A surface that mixes arginines and lysines with exposed hydrophobic side chains poses a double problem: a binder has to cover the greasy patches while compensating any charge it takes out of water. The target here, the ribonuclease P protein component from Propionibacteriaceae, presented such a surface to an antibody Fv. All structures and binding effects described below were computed, and none was measured.

Target sequence: MLPAALRMRSAAEFRRTISSGVRSGRSTLVVHAHQPVTDGGGTTTVGFVVSKAVGGAVVRNRVKRRLRHLSVPLLAETPAGTRVVVRALPPAATAPELGNDLRGAWHGCLRKLAAYRPKQPAPETARR

Starting Fv: VH: QVQLVQSGAEVKKPGASVKVSCKASGYSIDVYDLNWMRQAPGQGLEWMGWIITVIDSPTYADKFQGRVTFTLDTSISTAYMELSRLRSDDTAVYYCAREALTDYPGALEKWGQGTLVTVSS VL: DVVMTQSPLSLPVTLGQPASISCRSSQSLLNRFGVNKLHWYLQKPGQSPQLLIYLASNRAWGVPDRFSGSGSGTDFTLKISRVEAEDVGVYYCMQTVQSPYTFGQGTKLEIK

Folding the sequences together gives this model.
């Protein structure tokens, strides 16, 4: 179960995370991750978006629910202040690899963020 | 075969509106984000804005804010650009293009064939 | 707005000879991750633009290795090691580091 405090809520945060973040793709999904410079102390949040090509509303809600469940352990290993958006692609409806894809793409984003060298001292993002 | 197929050429009078379509063939339109550009005859390329397709969230260049609208119809895998209150200097070829799924977005890897819009009195 | 300035604007080249196109930006194109958000396109006569180089130096799929991109920050170069007849057209650089995204004016490459 994904706690409400960890759910991304605002359209602006979805837009910023997708537009300004790093991304890592797999066959069933793309993960976007962003660490806002001006809000580096906030809670890590995750949002989910599902392509309409994935299926009808019932199918899309099932995919969202599966991804929310699978994201819980990943959030626990994610640095504070990170914004994550998971974009599900059409194969997400049926592929048994969804969990492995999420972990792989999520860790791919964390590796890219760890390579980030901030303009100000922020050693925990630069040294991990 | 992955393609972006645009609607045909249009001739409009000043003050009218035009709606250009961009159909994704070989993939679903909301899988990649989409940009719109234009090119006046004999001129360079001008970015008009983009849309994050999966959340139906457009961003317009300030120059076009208030006159342009980007929309989607995912049931037919088609994006639209509508430009209102047309002027003669809106005469251009209009392009849609999808972003690459690279590590950092921005590159426009597939372009539509272009739609000539002519605005004349 | 980020101003993109290309040089030269007209580039006549002899077949088989190298060509070089410069693109300069009014501000750095490095994003906060140290990645240059600069892309190159070729628009052949009568065609839509096609992507050549993304992120300053990466060739797009299907682009011959005679094309290369280099540079960082504010100064970028597209090179063609040996110009072929099919390379004729207008070359554009584009920045995507900040909105609005902007293009250079174009460089028209033609065979002399």
């Amino acid at each position: 179960m994904l706690p409400a405090a960890l759910r991304m809520r605002s359209a602006a945060e979805f837009r910023r995370t997708i537009s300004s973040g790093v991304r890592s793709g797999r066959s069933t999904l793309v993960v976007h991750a962003h660490q806002p410079v001006t809000d580096g102390g906030g809670t890590t949040t995750v949002g989910f978006v599902v392509s309409k090509a994935v299926g009808g509303a019932v199918v899309r809600n099932r995919v969202k629910r599966r991804l929310r469940h699978l994201s819980v352990p990943l959030l626990a290993e994610t640095p504070a202040g990170t914004r994550v958006v998971v974009r599900a692609l059409p194969p997400a409806a049926t592929a048994p690899e969804l969990g492995n894809d999420l972990r792989g793409a999520w860790h791919g984003c964390l590796r890219k963020l760890a390579a980030y060298r901030p303009k100000q001292p922020a050693p925990e993002t630069a040294r991990r | 075969q992955v393609q972006l197929v645009q609607s045909g050429a249009e001739v409009k009078k000043p003050g009218a509106s035009v709606k250009v379509s961009c159909k994704a063939s070989g993939y679903s339109i909301d899988v990649y984000d989409l940009n719109w550009m234009r090119q006046a005859p004999g001129q360079g390329l001008e970015w008009m804005g983009w849309i994050i397709t999966v959340i139906d969230s457009p961003t317009y260049a300030d120059k076009f804010q208030g006159r342009v609208t980007f929309t989607l119809d995912t049931s037919i895998s088609t994006a639209y650009m509508e430009l209102s209150r047309l002027r003669s200097d809106d005469t251009a070829v209009y392009y849609c293009a999808r972003e690459a799924l690279t590590d950092y977005p921005g590159a426009l890897e597939k372009w539509g064939q272009g739609t000539l819009v002519t605005v004349s009195s | 707005d980020v101003v993109m300035t290309q040089s030269p604007l007209s580039l006549p080249v002899t077949l088989g000879q190298p060509a070089s196109i410069s693109c300069r930006s009014s501000q750095s194109l490095l994003n906060r991750f140290g990645v240059n958000k600069l892309h190159w396109y070729l628009q052949k006569p009568g065609q839509s633009p096609q992507l050549l180089i993304y992120l300053a130096s990466n060739r797009a799929w299907g682009v011959p290795d005679r094309f290369s991109g280099s540079g960082s920050g504010t100064d970028f170069t597209l090179k063609i090691s040996r110009v072929e007849a099919e390379d004729v057209g207008v070359y554009y650089c584009m920045q995507t580091v900040q909105s609005p995204y902007t293009f250079g004016q174009g460089t028209k490459l033609e065979i002399k």

Antibody residues are marked heavy or light and numbered sequentially along each chain; all other residues belong to the target. Each mutant was built on and compared with the template, meaning the best design up to that point, initially the starting Fv.

The heavy Thr102Tyr mutant was predicted to associate with the target more readily than the template. In CDR-H3, the threonine had only grazed Arg23, whereas the tyrosine lay against Gly25 and Val30 on the target's strands. Covering that patch probably outweighed the loss of packing between heavy Asp103 and Lys112. This mutant became the template.

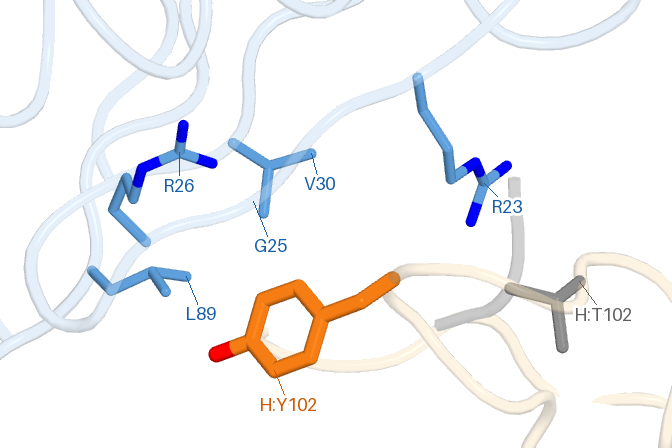
Heavy Thr102Tyr near Arg23, Gly25 and Val30, with the old side chain in gray, the new one in orange and target residues in blue. Dashes in these pictures mark polar contacts in a single prediction; the description keeps to bonds found in a majority of the models.

Grafting heavy Val31Leu, Leu101Ile and Tyr102Asn onto the template greatly loosened its predicted grip. Heavy Leu31 still met Pro90 but lost the backbone hydrogen bond to Arg87, heavy Ile101 exchanged Leu89 for Arg87, and heavy Asn102 hardly reached Gly25 and Val30. The Fv shifted, and further hydrogen bonds to Arg87 and Arg15 disappeared. No single mutation could be blamed, and none was kept.

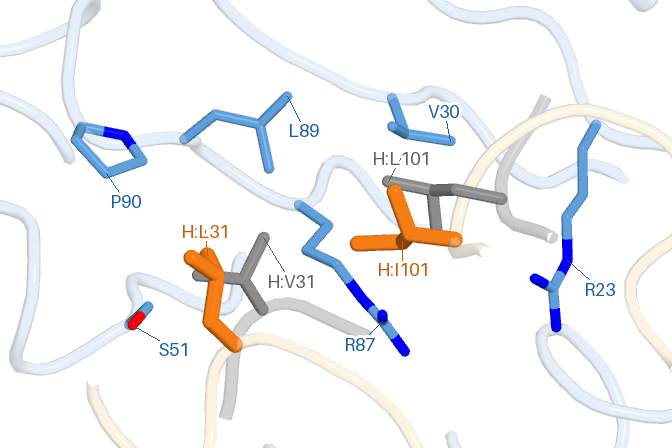
Heavy Val31Leu and Leu101Ile beside target Val30, Arg87, Leu89 and Pro90.

Combining heavy Tyr102Thr with light Phe33Tyr and Ala56Val gave a predicted affinity gain. In CDR-L1, light Tyr33 preserved the ring's contacts with Val22, Leu113 and Tyr116 and added hydrogen bonds to His34 and the Gln35 backbone. Light residue 56 made no lasting contact in either form, heavy Thr102 retained Gly25 but not Val30, and CDR-H2 lost contacts with Phe14 and Arg15. The new hydroxyl was a plausible source of the gain, though it was not tested alone. All three mutations were carried forward.

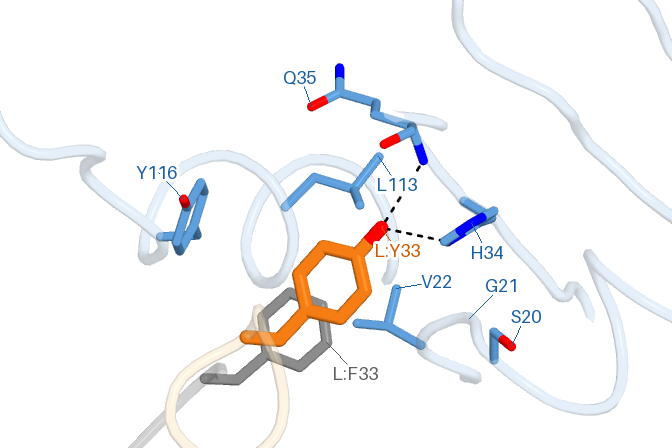
Light Phe33Tyr among target Val22, His34, Gln35, Leu113 and Tyr116.

With heavy Asp33Thr and Ile55Val, the Fv was expected to associate far less readily than the template. Heavy Asp33 in CDR-H1 had formed a salt bridge with Arg87, which neutral threonine could not replace, and heavy Asp30 and Thr53 also lost their hydrogen bonds to that arginine. Heavy Val55 still reached Val49, making the missing charge the likelier cause. The template stayed.

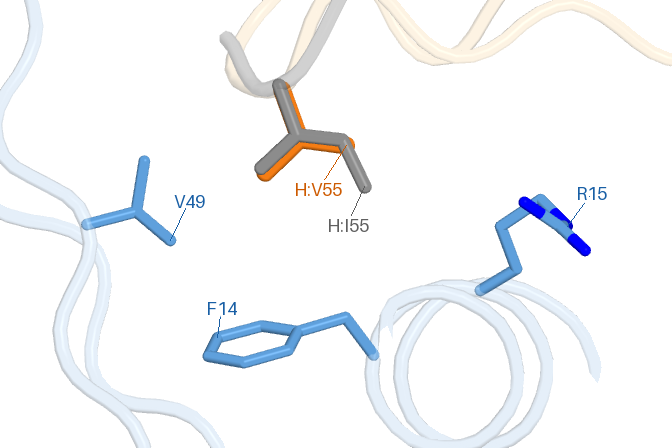
Heavy Ile55Val next to target Phe14, Arg15 and Val49.

Introducing heavy Asp103Thr and light Arg32Tyr left the modelled grip about the same. The threonine gave up the salt bridge to Lys112. Light Tyr32 kept the arginine's hydrogen bond to the Gln35 backbone, added one to the Val37 backbone, and spread over His34 through Val37 and Pro118. CDR-H2 also regained hydrogen bonds to Arg15. Gains and losses may have cancelled, and neither mutation was retained.

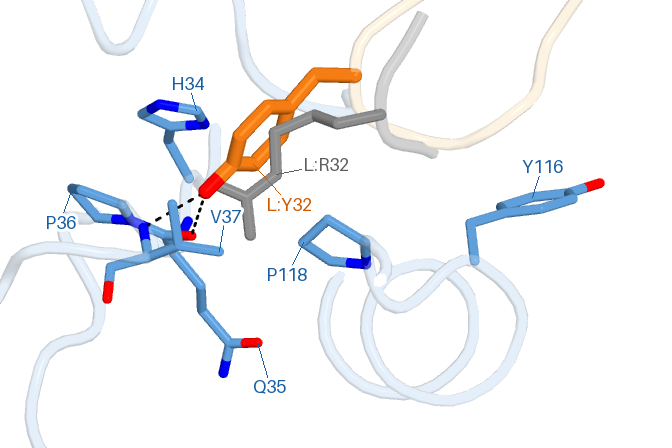
Light Arg32Tyr alongside target His34, Gln35, Pro36, Val37 and Pro118.

The mutant carrying heavy Ile52Asp, Thr53Trp and Leu101Thr showed a large predicted affinity loss. In the template, heavy Ile52 rested against Arg15 and Ile18, heavy Thr53 hydrogen-bonded to Arg87, and heavy Leu101 covered Val30 and Arg87. The mutant could not be placed reliably on the target, so its contacts were unknown. A charge beside Ile18 or a bulky indole beside Arg87 might have been disruptive. It was set aside.

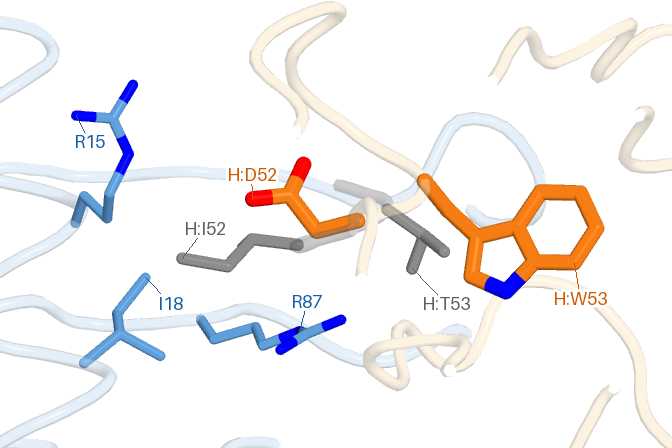
Heavy Ile52Asp and Thr53Trp, superimposed on the template's pose, with target Arg15, Ile18 and Arg87.

The heavy Asp30Leu and Asp103Ser mutant was predicted to bind far less readily than the template. Leucine still touched Ser51 but could not reproduce the aspartate's hydrogen bonds to Ser51 and the Lys52 backbone, and heavy Thr74 in the framework lost contact with Lys52. Heavy Ser103 bonded to the Arg23 backbone but offered Lys112 only a hydrogen bond in place of a salt bridge. Either missing carboxylate could have mattered, and both aspartates stayed.

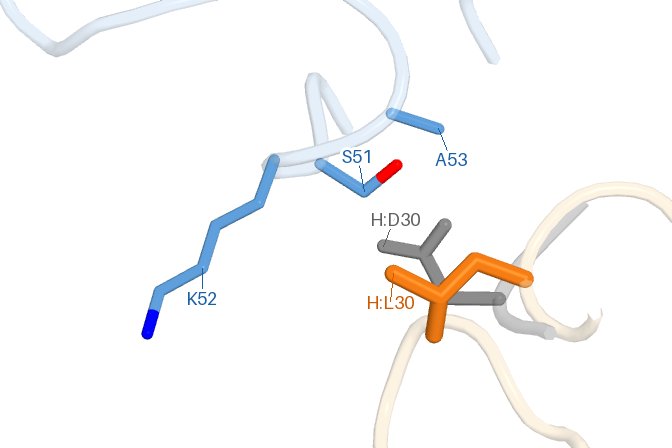
Heavy Asp30Leu facing target Ser51, Lys52 and Ala53.

Placing light Arg32Gly and Tyr33Phe on the template loosened its computed grip. Both positions lost their hydrogen bonds to the Gln35 backbone, and the phenylalanine also let go of His34 while staying against Val22, Leu113 and Tyr116. New backbone bonds from CDR-H3 to Arg23 apparently did not compensate. The result suggested that the polar contacts of CDR-L1 were useful, and the pair was dropped.

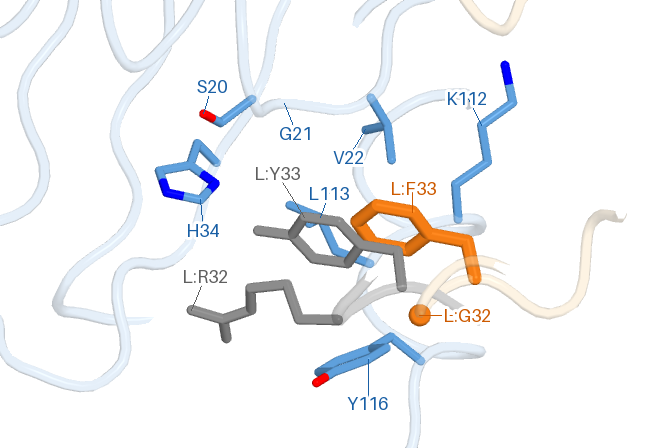
Light Arg32Gly and Tyr33Phe with target Val22, His34, Leu113 and Tyr116.

Heavy Asp33Gln alone produced a predicted affinity loss. The salt bridge to Arg87 gave way to glancing contact with Ile18 and Arg87, and heavy Asp30 and Thr53 again lost their bonds to the arginine. Since the same happened in the mutant with threonine here, the carboxylate probably held Arg87 in position for its other partners. The template was unchanged.

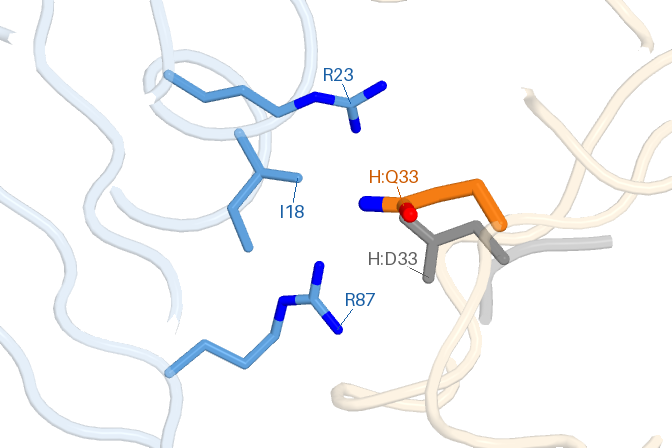
Heavy Asp33Gln near target Ile18, Arg23 and Arg87.

The heavy Asp103Trp mutant was expected to associate less readily than the template. Tryptophan leaned against Lys112 and made a main-chain hydrogen bond with Arg23, but the salt bridge was gone. Pairing with the lysine's charge appeared to be worth more than covering its side chain, and the aspartate remained.

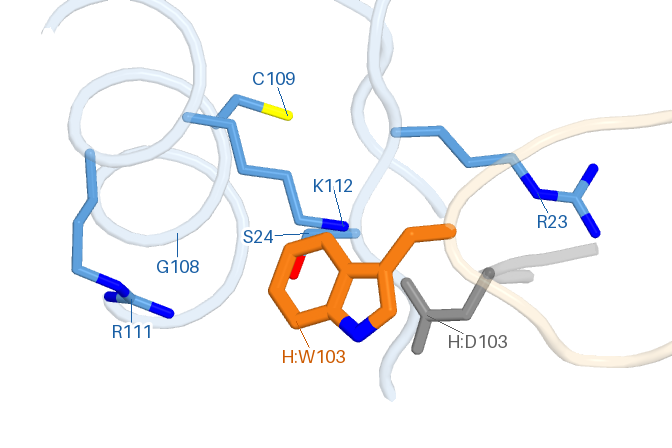
Heavy Asp103Trp beside target Arg23, Ser24, Arg111 and Lys112.

Grafting on heavy Asp30Glu and light Arg32Pro sharply weakened the predicted grip. Glutamate preserved the aspartate's hydrogen bonds and added contact with Lys52, which heavy Thr74 lost. Proline gave up the bond to Gln35 and found no stable partner. These modest changes did not fully explain so large a loss, although proline may have strained CDR-L1 or the longer acid may have fitted poorly. Neither was kept.

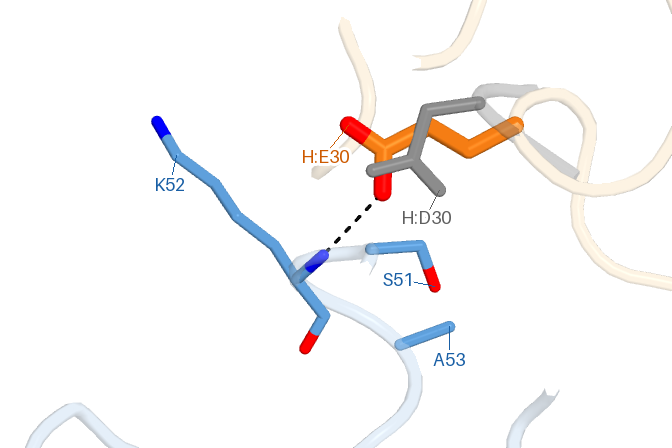
Heavy Asp30Glu next to target Ser51, Lys52 and Ala53.

Heavy Leu101Gln came out roughly level with the template in predicted affinity. Leucine had contacted Val30 and Arg87 and bonded to Arg23 through its backbone, while glutamine merely brushed Arg23 and Val30. Elsewhere, light Tyr33 picked up Gly21. The leucine's contacts therefore seemed dispensable or easily offset, but the mutation was not adopted.

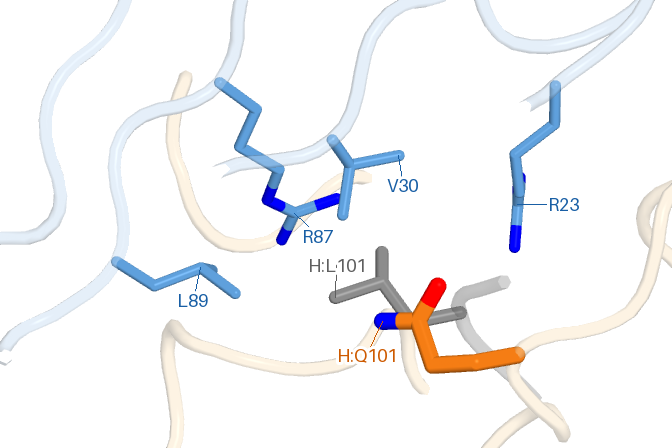
Heavy Leu101Gln among target Arg23, Val30, Arg87 and Leu89.

The heavy Ser28Thr mutant was modelled as binding less readily than the template. Serine in CDR-H1 had scarcely reached Ala53, whereas threonine sat against it, and light Tyr33 again gained Gly21. The added contacts did not account for the loss; a branched side chain may simply have suited this loop less well. The mutant was discarded.

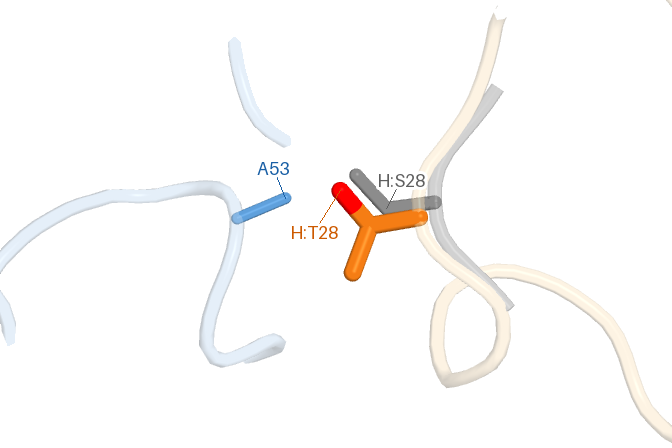
Heavy Ser28Thr beside target Ala53.

Building heavy Asp30Ser, Val31Tyr and Asp103Lys into the template greatly loosened its expected grip. Serine kept only the hydrogen bond to Ser51, and tyrosine covered Leu89 and Pro90 but lost the valine's backbone bond to Arg87. Heavy Lys103 only grazed Arg23, and its positive charge could not pair with Lys112 as the aspartate had. The Fv moved, shedding other contacts with Arg87, Val30 and Tyr116. Removing two acids opposite a basic surface probably contributed, though the three effects could not be separated. The template stood.

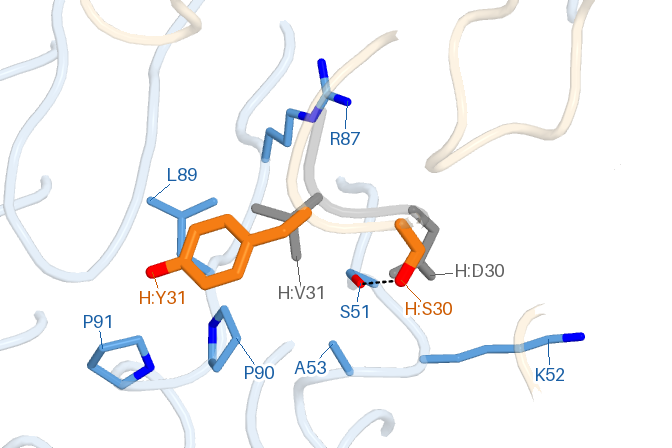
Heavy Val31Tyr and Asp30Ser near target Ser51, Lys52, Arg87, Leu89 and Pro90.

Heavy Ser28Ala together with heavy Tyr104Gln yielded a predicted affinity gain. Alanine only skimmed Ala53, as serine had, and heavy residue 104 in CDR-H3 had no consistent target contact before or after. The contacts thus offered no explanation, and an effect on loop conformation remained a guess. Both mutations entered the template.

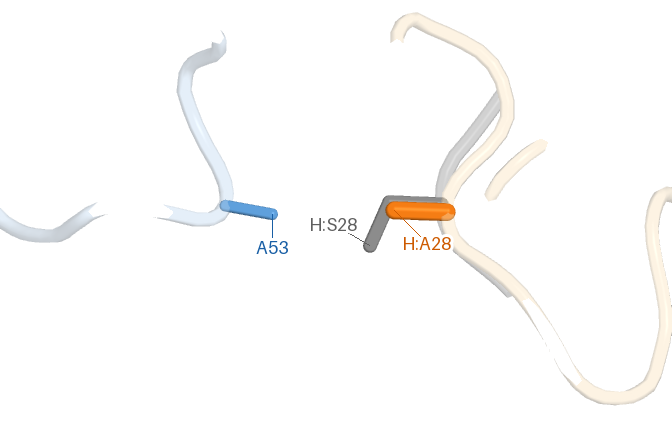
Heavy Ser28Ala next to target Ala53.

The mutant with heavy Tyr32His and light Tyr33Phe was computed to associate less readily than the template. Heavy residue 32 hardly met Arg87 in either form. Light Phe33 lay against Val22 and Tyr116 but lost Leu113 and the hydrogen bonds to His34 and Gln35. In CDR-H3, heavy Glu99 lost its salt bridge with Arg23, and heavy Leu101 released Arg23 and Val30. This again suggested a role for the light Tyr33 hydroxyl without isolating it, and neither mutation was kept.

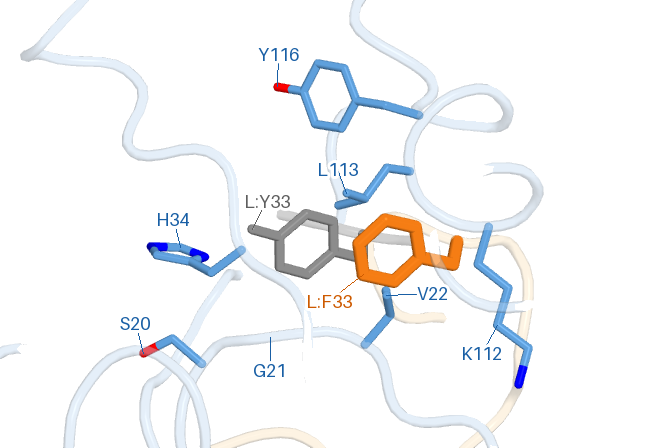
Light Tyr33Phe among target Val22, His34, Leu113 and Tyr116.

The best design overall carried heavy Ser28Ala and Tyr104Gln with light Phe33Tyr and Ala56Val, heavy residue 102 having returned to threonine. It was predicted to bind far better than the starting Fv, and its interface was modelled with confidence.

Final Fv: VH: QVQLVQSGAEVKKPGASVKVSCKASGYAIDVYDLNWMRQAPGQGLEWMGWIITVIDSPTYADKFQGRVTFTLDTSISTAYMELSRLRSDDTAVYYCAREALTDQPGALEKWGQGTLVTVSS VL: DVVMTQSPLSLPVTLGQPASISCRSSQSLLNRYGVNKLHWYLQKPGQSPQLLIYLVSNRAWGVPDRFSGSGSGTDFTLKISRVEAEDVGVYYCMQTVQSPYTFGQGTKLEIK

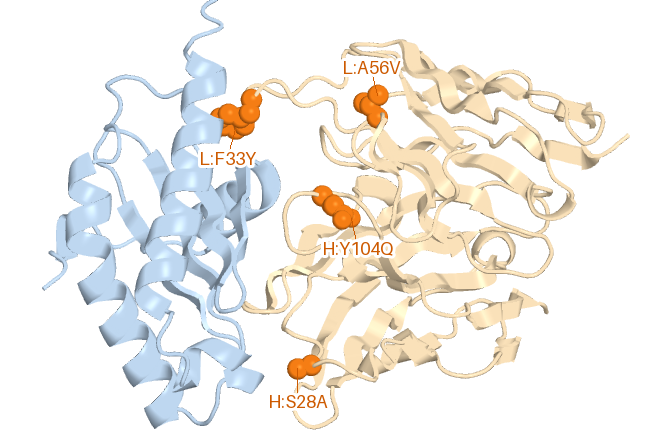
The whole final complex, with the target in pale blue, the Fv in pale orange and side chains that differ from the start as orange spheres.

For this target, the predictions favored carboxylates opposite the basic side chains: heavy Asp33 at Arg87, heavy Asp103 at Lys112 and, though it was never varied, heavy Glu99 at Arg23. They also favored aspartate at heavy 30, bonded to Ser51 and the Lys52 backbone. Around these polar anchors, heavy Val31, Ile52, Val54 and Ile55 covered Pro90, Ile18 and Val49, while the small hydroxyl side chain of heavy Thr53 supported Arg87. At light 33 the preference was for tyrosine, with a ring for Val22 and Leu113 and a hydroxyl for His34 and Gln35. Arginine or tyrosine at light 32 could reach the Gln35 backbone, and heavy 101 tolerated glutamine.

The predictions disfavored removing the interface acids without compensating contacts, and threonine at heavy 28. On the evidence of combined mutations only, they also argued against larger side chains at heavy 30, 31 and 53, an acid at heavy 52, lysine at heavy 103, and glycine or proline at light 32.